User: The target is a bacterial guanylate kinase, the enzyme that phosphorylates GMP to GDP, and the binder is a 69-residue minibinder. Where do they meet?

Target sequence: MQLSQLSFDVLHPQPLILVISGTSGIGKDAVIKGMKSRNLPMHFVITATSRPPRADEKDGVDYFFYSRKEFERRIANGEFIEHALVYQDYKGIPRAQVEEALKCGQDVILKLDVQGAATIRRLYPQAILVFLVPNTVEEWYDRLCDRGSETPESLKIRVDTAIREVAQIDMFDYVVLNAQDRLEKAVDDILDILRVEHMSVHHRKIL

Starting binder: MSNKEYYKEELIREIFKIFVKAYRENGGLGYESFEDFLEAFRKKLEEQGFDEDFIDELISEEYYEYYYR

This is the structural model for those sequences.
């Protein structure tokens, strides 16, 4: 047996839930993609949505795409831990994915807006909530404004939303900088949080 | 002041700079005056429960920077 094949997985008796959140447009998808490229034994939850897929999206990979009627049926059957109406489309966290991964001893990674993170805090009080912040104001402005097409009313709504999201930072456990030119650093920081939390003598009990 | 309060206030200061920039670049965002714009922003912060002294300081600083800089 080579020493490089030894791992601390034997020393991780309980799985963790980690939520990646932050203000709208902060680059949560890029962080998730970076984490996936590390090929670590963790479960990235695939969110369900009722909006149609974009040209570059695949069902069961980027999202589970349901019609509104099918989504509503699944809500009635209790298939979501959390669901919300975002604009005119549903979004939801499939219960089976989270519960099955936890039972298998896998860490669970969720990508959620602040509203979804609040729901996870209520349902899993010891989940780890991470708030991504931008490196500079200009980066954030560019992401908020999605240039050239914003109306004054749209800009006001985006600013109002950002204020509400920042006001919720109190419920989060960690702030992680997501600089546009240092994505790997943000990924490393999140993975370090998980690694350190697994070393804590005050382990979080998810179940 | 806690780390959580520090992060919130610093991020709000940056959001405000963004919003003032947007005001100048987009024809006042439909507000009739800069004072109306400031009052709208103050109201948003009050609705979210931010500290009154922080709000007063922030609004006062930006009022004078806008008119006297």
């Amino acid at each position: 047996m080579q020493l490089s094949q030894l791992s601390f997985d034997v020393l991780h008796p309980q799985p963790l839930i980690l939520v990646i959140s932050g203000t709208s447009g902060i680059g949560k998808d890029a962080v998730i993609k970076g984490m996936k490229s590390r090929n670590l034994p963790m479960h990235f939850v695939i969110t369900a949505t009722s909006r149609p897929p974009r040209a570059d999206e695949k069902d069961g990979v980027d999202y589970f795409f349901y019609s509104r009627k099918e989504f509503e049926r699944r809500i009635a059957n209790g298939e979501f831990i959390e669901h919300a109406l975002v604009y005119q489309d549903y979004k939801g966290i499939p219960r089976a994915q989270v519960e099955e991964a936890l039972k298998c001893g896998q860490d669970v990674i969720l990508k959620l807006d602040v509203q979804g993170a609040a729901t996870i805090r209520r349902l899993y009080p010891q989940a780890i909530l991470v708030f991504l912040v931008p490196n500079t104001v200009e980066e954030w402005y560019d992401r908020l404004c999605d240039r050239g097409s914003e109306t004054p009313e749209s800009l006001k709504i985006r600013v109002d939303t950002a204020i509400r999201e920042v006001a919720q930072i109190d419920m989060f456990d960690y702030v992680v900088l997501n600089a546009q030119d240092r994505l790997e650093k943000a990924v490393d920081d999140i993975l370090d949080i998980l690694r350190v939390e697994h070393m804590s003598v005050h382990h979080r009990k998810i179940l | 002041m806690s780390n959580k309060e520090y992060y919130k206030e610093e991020l709000i200061r940056e959001i405000f700079k963004i919003f003032v920039k947007a005001y100048r670049e987009n024809g006042g965002l439909g507000y009739e005056s800069f004072e109306d714009f400031l009052e709208a922003f103050r109201k948003k912060l009050e609705e979210q429960g931010f500290d009154e002294d922080f709000i007063d300081e922030l609004i006062s600083e930006e009022y004078y920077e806008y008119y006297y800089r």

Model: The site is mostly helical. It includes the target's nonpolar V137, W140, V159, I163 and V166, with the charged K156, D160, R164 and D170 alongside and a loop around T151 at one end. The binder lays its first helix across this surface, while its loops and second helix add further contacts. Residues numbered above 69 here all belong to the target. Every structure and binding effect that follows is computed, and none is measured.

User: What does K44E do in the binder's second helix?

Model: It is predicted to be harmful. K44 forms a salt bridge with the target's D160. Glutamate finds a new partner in R164 and touches I163, but it also puts a negative charge beside D160, and the binder's L29 loses its backbone hydrogen bond to K156. Trading attraction for repulsion at D160 probably costs more than the new bridge returns. The starting sequence remains the working design.

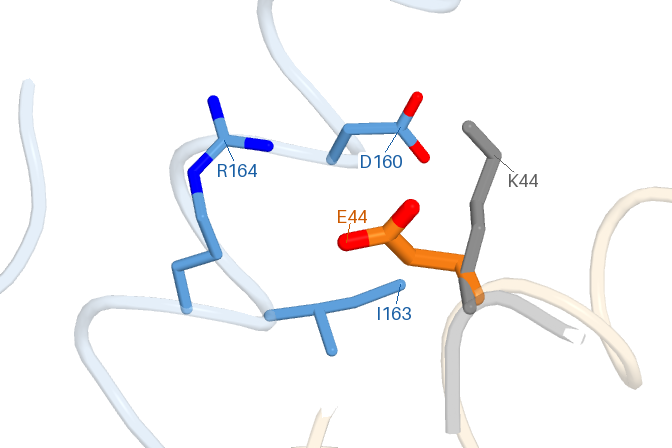
K44E is shown near the target's D160, I163 and R164, with the old side chain gray, the new one orange and target residues blue. Here and below, any dashes link polar atoms that lie close in one sampled model; the text counts only contacts that most of the models share.

User: And N26M, in the loop after the first helix?

Model: This mutant is more likely to bind, by the model, and becomes the working design. N26 only grazes the target's Y141 and L155, whereas methionine settles against T151 and P152. A longer, nonpolar side chain seems to turn a nearly idle position into a useful contact at the edge of the site.

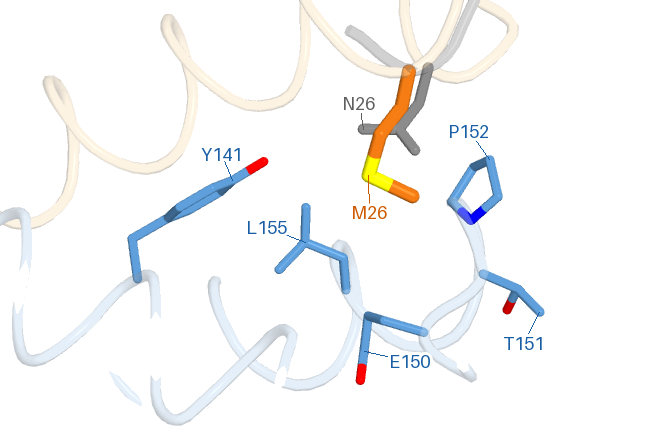
N26M is shown with the target's Y141, E150, T151, P152 and L155.

User: How does K21H fare?

Model: It is predicted to be harmless but no help, so K21 stays. Histidine rests against the target's Y141 just as lysine does. Elsewhere the binder's E25 loses its hydrogen bond to Y141, while L11 picks up W140. Those changes may offset each other, or neither may matter much.

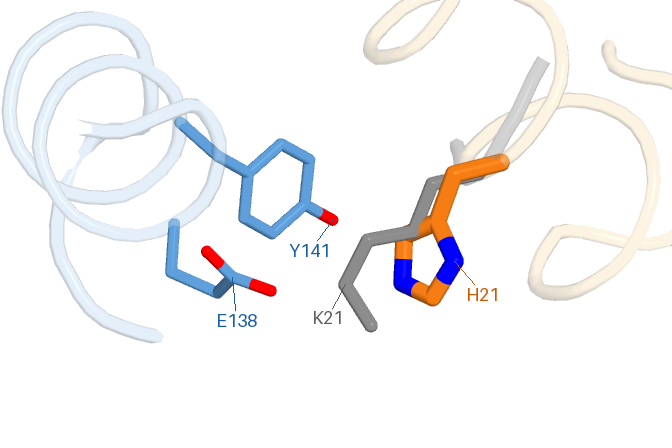
K21H appears beside the target's E138 and Y141.

User: What about Y7V/I18L, both in the first helix?

Model: The pair is about as likely to bind as the working design, by the model, and is not kept. Valine preserves the contact of Y7 with the target's V175. Position 18 holds on to Y141 but exchanges W140 for V137. The binder's K17, K21 and E25 lose their contacts with V137 or Y141, and E5 comes near the like-charged D170. The contacts do not explain why these losses come without a cost.

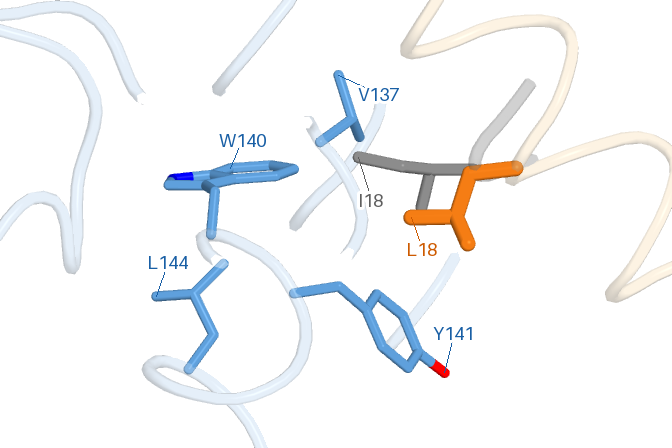
I18L is shown among the target's V137, W140, Y141 and L144.

User: What happens with F50V, in the loop after the second helix?

Model: The mutant is less likely to bind, by the model, and F50 stays. The phenylalanine ring lies against the target's V166 and A167, while valine makes no lasting contact. The binder's K8 also loses V166, and I12 loses both I163 and V166. This suggests that the large ring covers nonpolar surface itself and also helps seat the first helix.

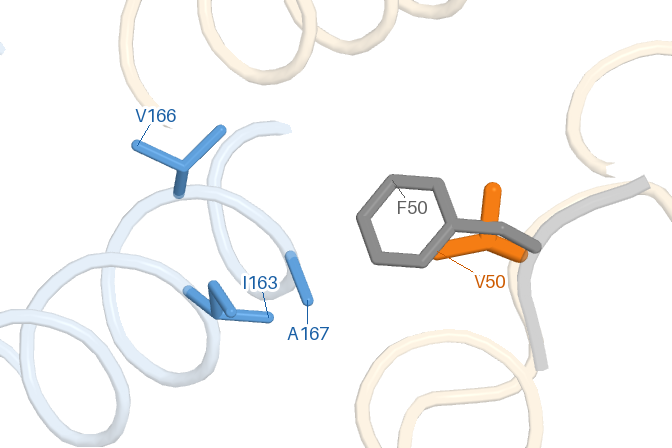
F50V is shown with the target's I163, V166 and A167.

User: And L11V?

Model: That substitution is predicted to be harmful and is dropped. From the first helix, L11 reaches both V133 and V166 on the target, but the shorter valine reaches only V166. Farther along, the binder's I15 loses I163, K17 loses V137 and K21 loses Y141. Leucine's extra length probably fills a space that valine leaves open.

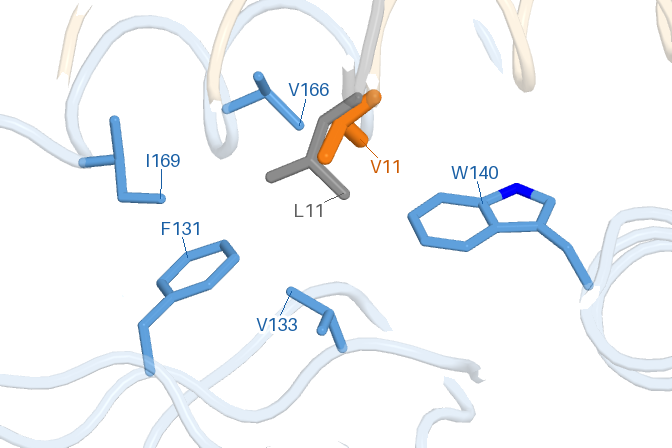
L11V sits among the target's F131, V133, W140, V166 and I169.

User: What does E14L do, one turn along that helix?

Model: It is predicted to be helpful, and it joins N26M in the working design. E14 lies against the target's V137, which offers nothing to balance its charge. Leucine contacts W140 instead. The likely gain comes from removing a carboxylate from nonpolar surroundings and laying hydrocarbon against the tryptophan ring.

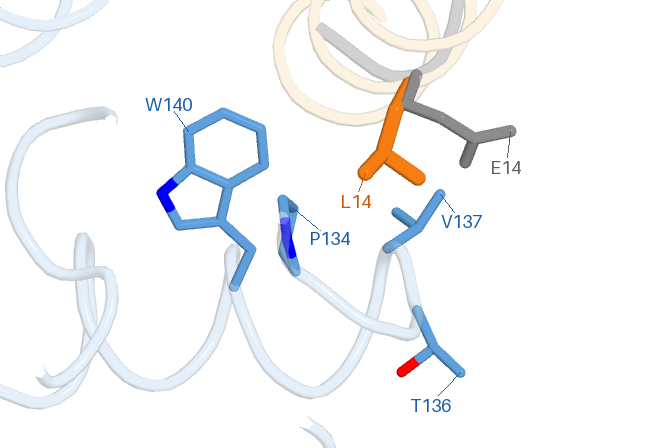
E14L is shown with the target's P134, T136, V137 and W140.

User: How about Y7I?

Model: By the model, the mutant is neither more nor less likely to bind, so Y7 remains. Isoleucine touches the target's V175, as tyrosine does and as valine does in Y7V/I18L. This contact apparently needs neither the aromatic ring nor its hydroxyl group.

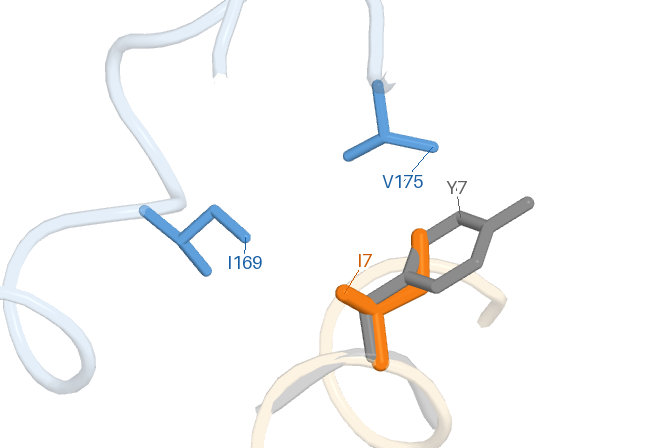
Y7I appears next to the target's I169 and V175.

User: What comes of I15L?

Model: The change is predicted to be neutral and is not carried forward. I15, in the middle of the first helix, contacts the target's W140, A162 and I163. Leucine keeps these and adds V159. The two side chains are the same size and seem to fill this nonpolar space equally well, so an added contact need not mean a better design.

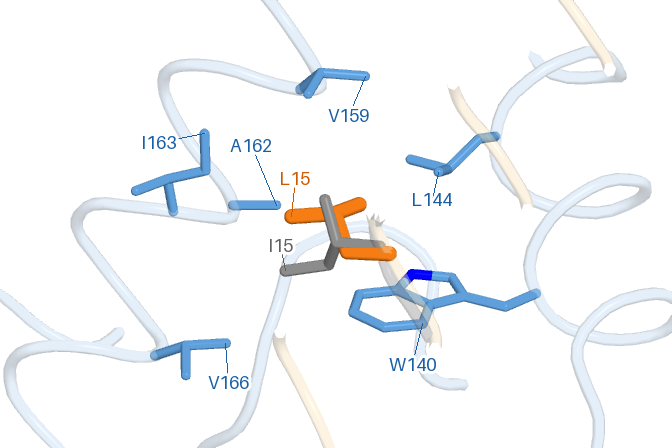
I15L is shown among the target's W140, L144, V159, A162, I163 and V166.

User: What about K44G/Q48T, both in the second helix?

Model: This mutant is far less likely to bind, by the model, and is discarded. Glycine gives up the salt bridge with the target's D160 and the packing against D160 and I163. Threonine at 48 keeps I163 but loses R164. Both residues also suit a helix less well than those they replace, which may add to the damage. Since they change together, the loss cannot be assigned to either alone.

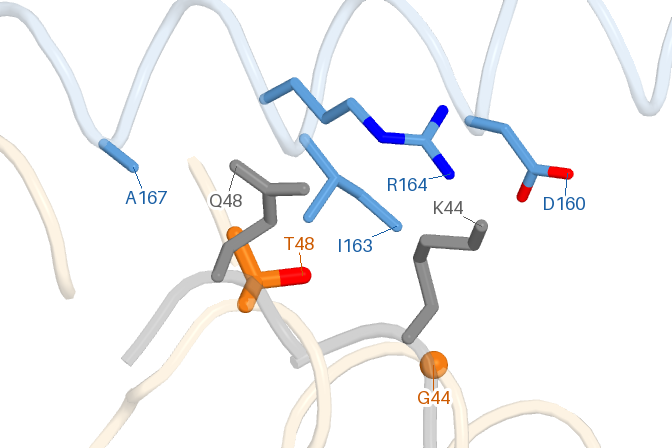
K44G/Q48T is shown with the target's D160, I163, R164 and A167.

User: And K4R/Y31M?

Model: Together they are predicted to be harmful, so neither is kept. Near the start of the first helix, K4 donates a hydrogen bond to the backbone of the target's D170. Arginine still touches D170 but lacks that bond. In the loop, Y31 lies against the target's K156, which methionine hardly reaches. Either loss, or both, could account for the result.

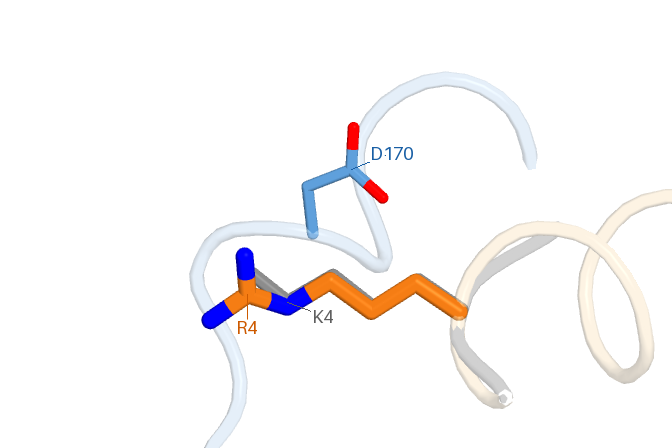
K4R is shown beside the target's D170.

User: What does L14M/F19M do in the first helix?

Model: The mutant is more likely to bind, by the model, and becomes the working design. L14 contacts the target's W140, and methionine keeps that while spreading over P134, T136 and V137. At position 19, methionine retains V159 and trades K156 for L155. Flexible, unbranched side chains may follow this uneven surface more closely. The wider reach at 14 is suggestive, but the credit belongs to the pair.

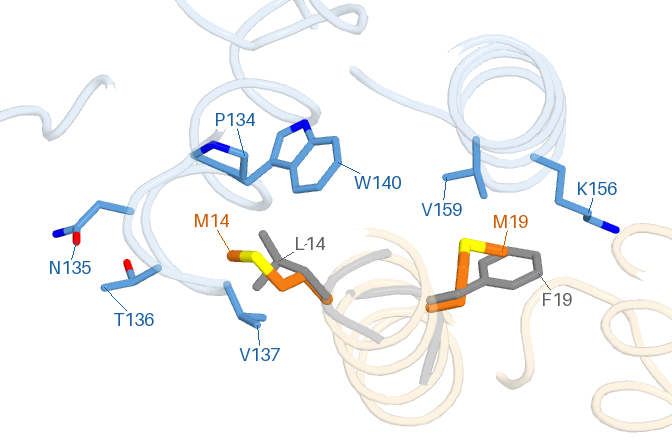
L14M/F19M is shown with the target's P134, N135, T136, V137, W140, K156 and V159.

User: How does Q48S fare?

Model: It is predicted to be harmless, with no gain, and Q48 stays. Glutamine lies against the target's I163 and R164, while serine only brushes these and A167. The binder's F50 gains contact with I163 and V166, perhaps compensating. Position 48 evidently tolerates a small residue, which points toward glycine as the main problem in K44G/Q48T, although threonine could behave differently from serine.

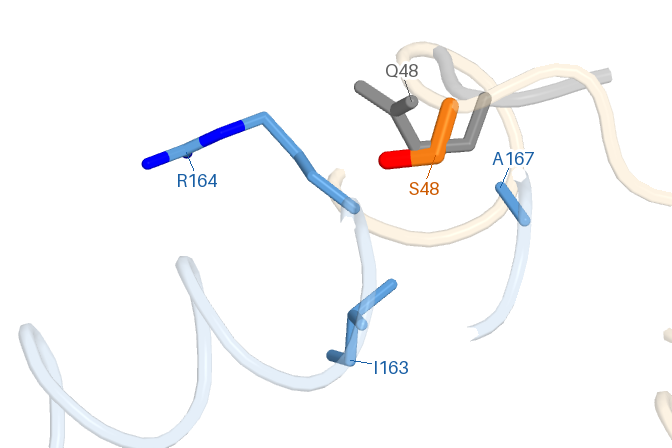
Q48S appears with the target's I163, R164 and A167.

User: And L29M, in the loop between the helices?

Model: The mutant is about equally likely to bind, by the model, so L29 is retained. Methionine keeps the contact with the target's P152 and the backbone hydrogen bond to K156, and adds packing on L155 and K156. Meanwhile the binder's M19 loses L155, and M26 shifts from T151 to L155. The neighbors appear to share out the same patch differently without improving the fit.

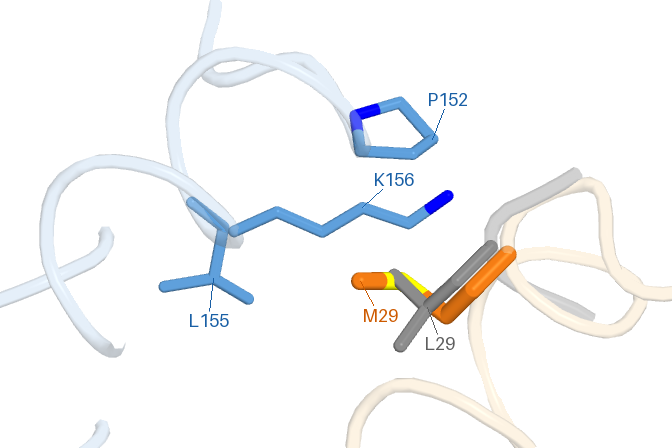
L29M is shown with the target's P152, L155 and K156.

User: What about K44R?

Model: It is predicted to be neutral, and K44 stays. Arginine loses lysine's contact with the target's I163 but keeps the salt bridge to D160. Alongside K44E and K44G/Q48T, which both lack that bridge and fare worse, this suggests that a positive charge facing D160 is what matters here.

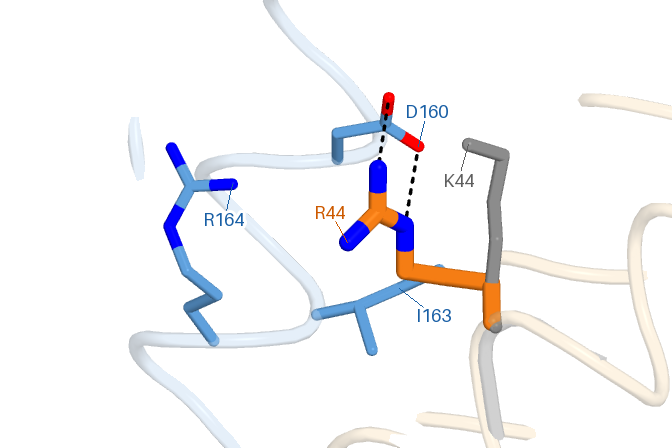
K44R is shown near the target's D160, I163 and R164.

User: Which design comes out best overall?

Model: The one that differs from the start by E14M/F19M/N26M, with position 14 reaching methionine by way of leucine. It is far more likely to bind than the starting design, by the model, and its interface is predicted with confidence.

Final binder: MSNKEYYKEELIRMIFKIMVKAYREMGGLGYESFEDFLEAFRKKLEEQGFDEDFIDELISEEYYEYYYR

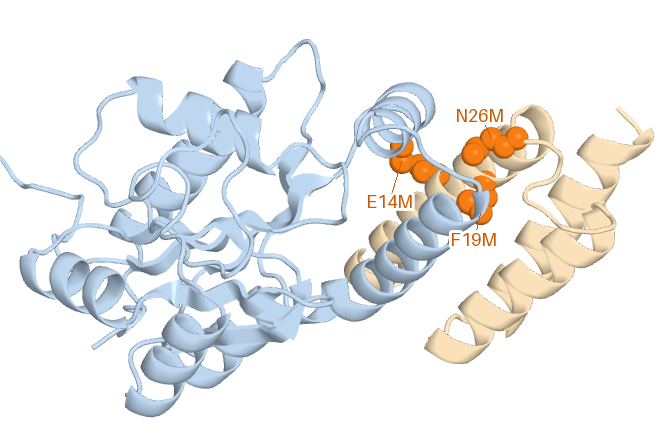
The whole final complex is shown with the target pale blue, the binder pale orange and the side chains that differ from the start as orange spheres.

User: So what does this target want from a binder?

Model: The predictions favor a helix with a nonpolar face, built on binder positions 11, 12, 14, 15, 18 and 19, covering the target's surface around W140, V159, I163 and V166. Position 11 does better with leucine, which reaches V133, than with valine, and 15 accepts isoleucine or leucine. Position 14 prefers a nonpolar side chain against W140, with methionines at 14 and 19 the best combination tried. In the binder's loops, the predictions favor methionine at 26 against T151 and P152, and a bulky phenylalanine at 50 by A167. Position 44 appears to need lysine or arginine opposite D160.

Binder positions 7, 21, 29 and 48 tolerate the replacements tried singly, without any predicted gain. The changes to avoid are glutamate at 14 or 44, shrinking 11 or 50 to valine, and the pairs K4R/Y31M and, above all, K44G/Q48T.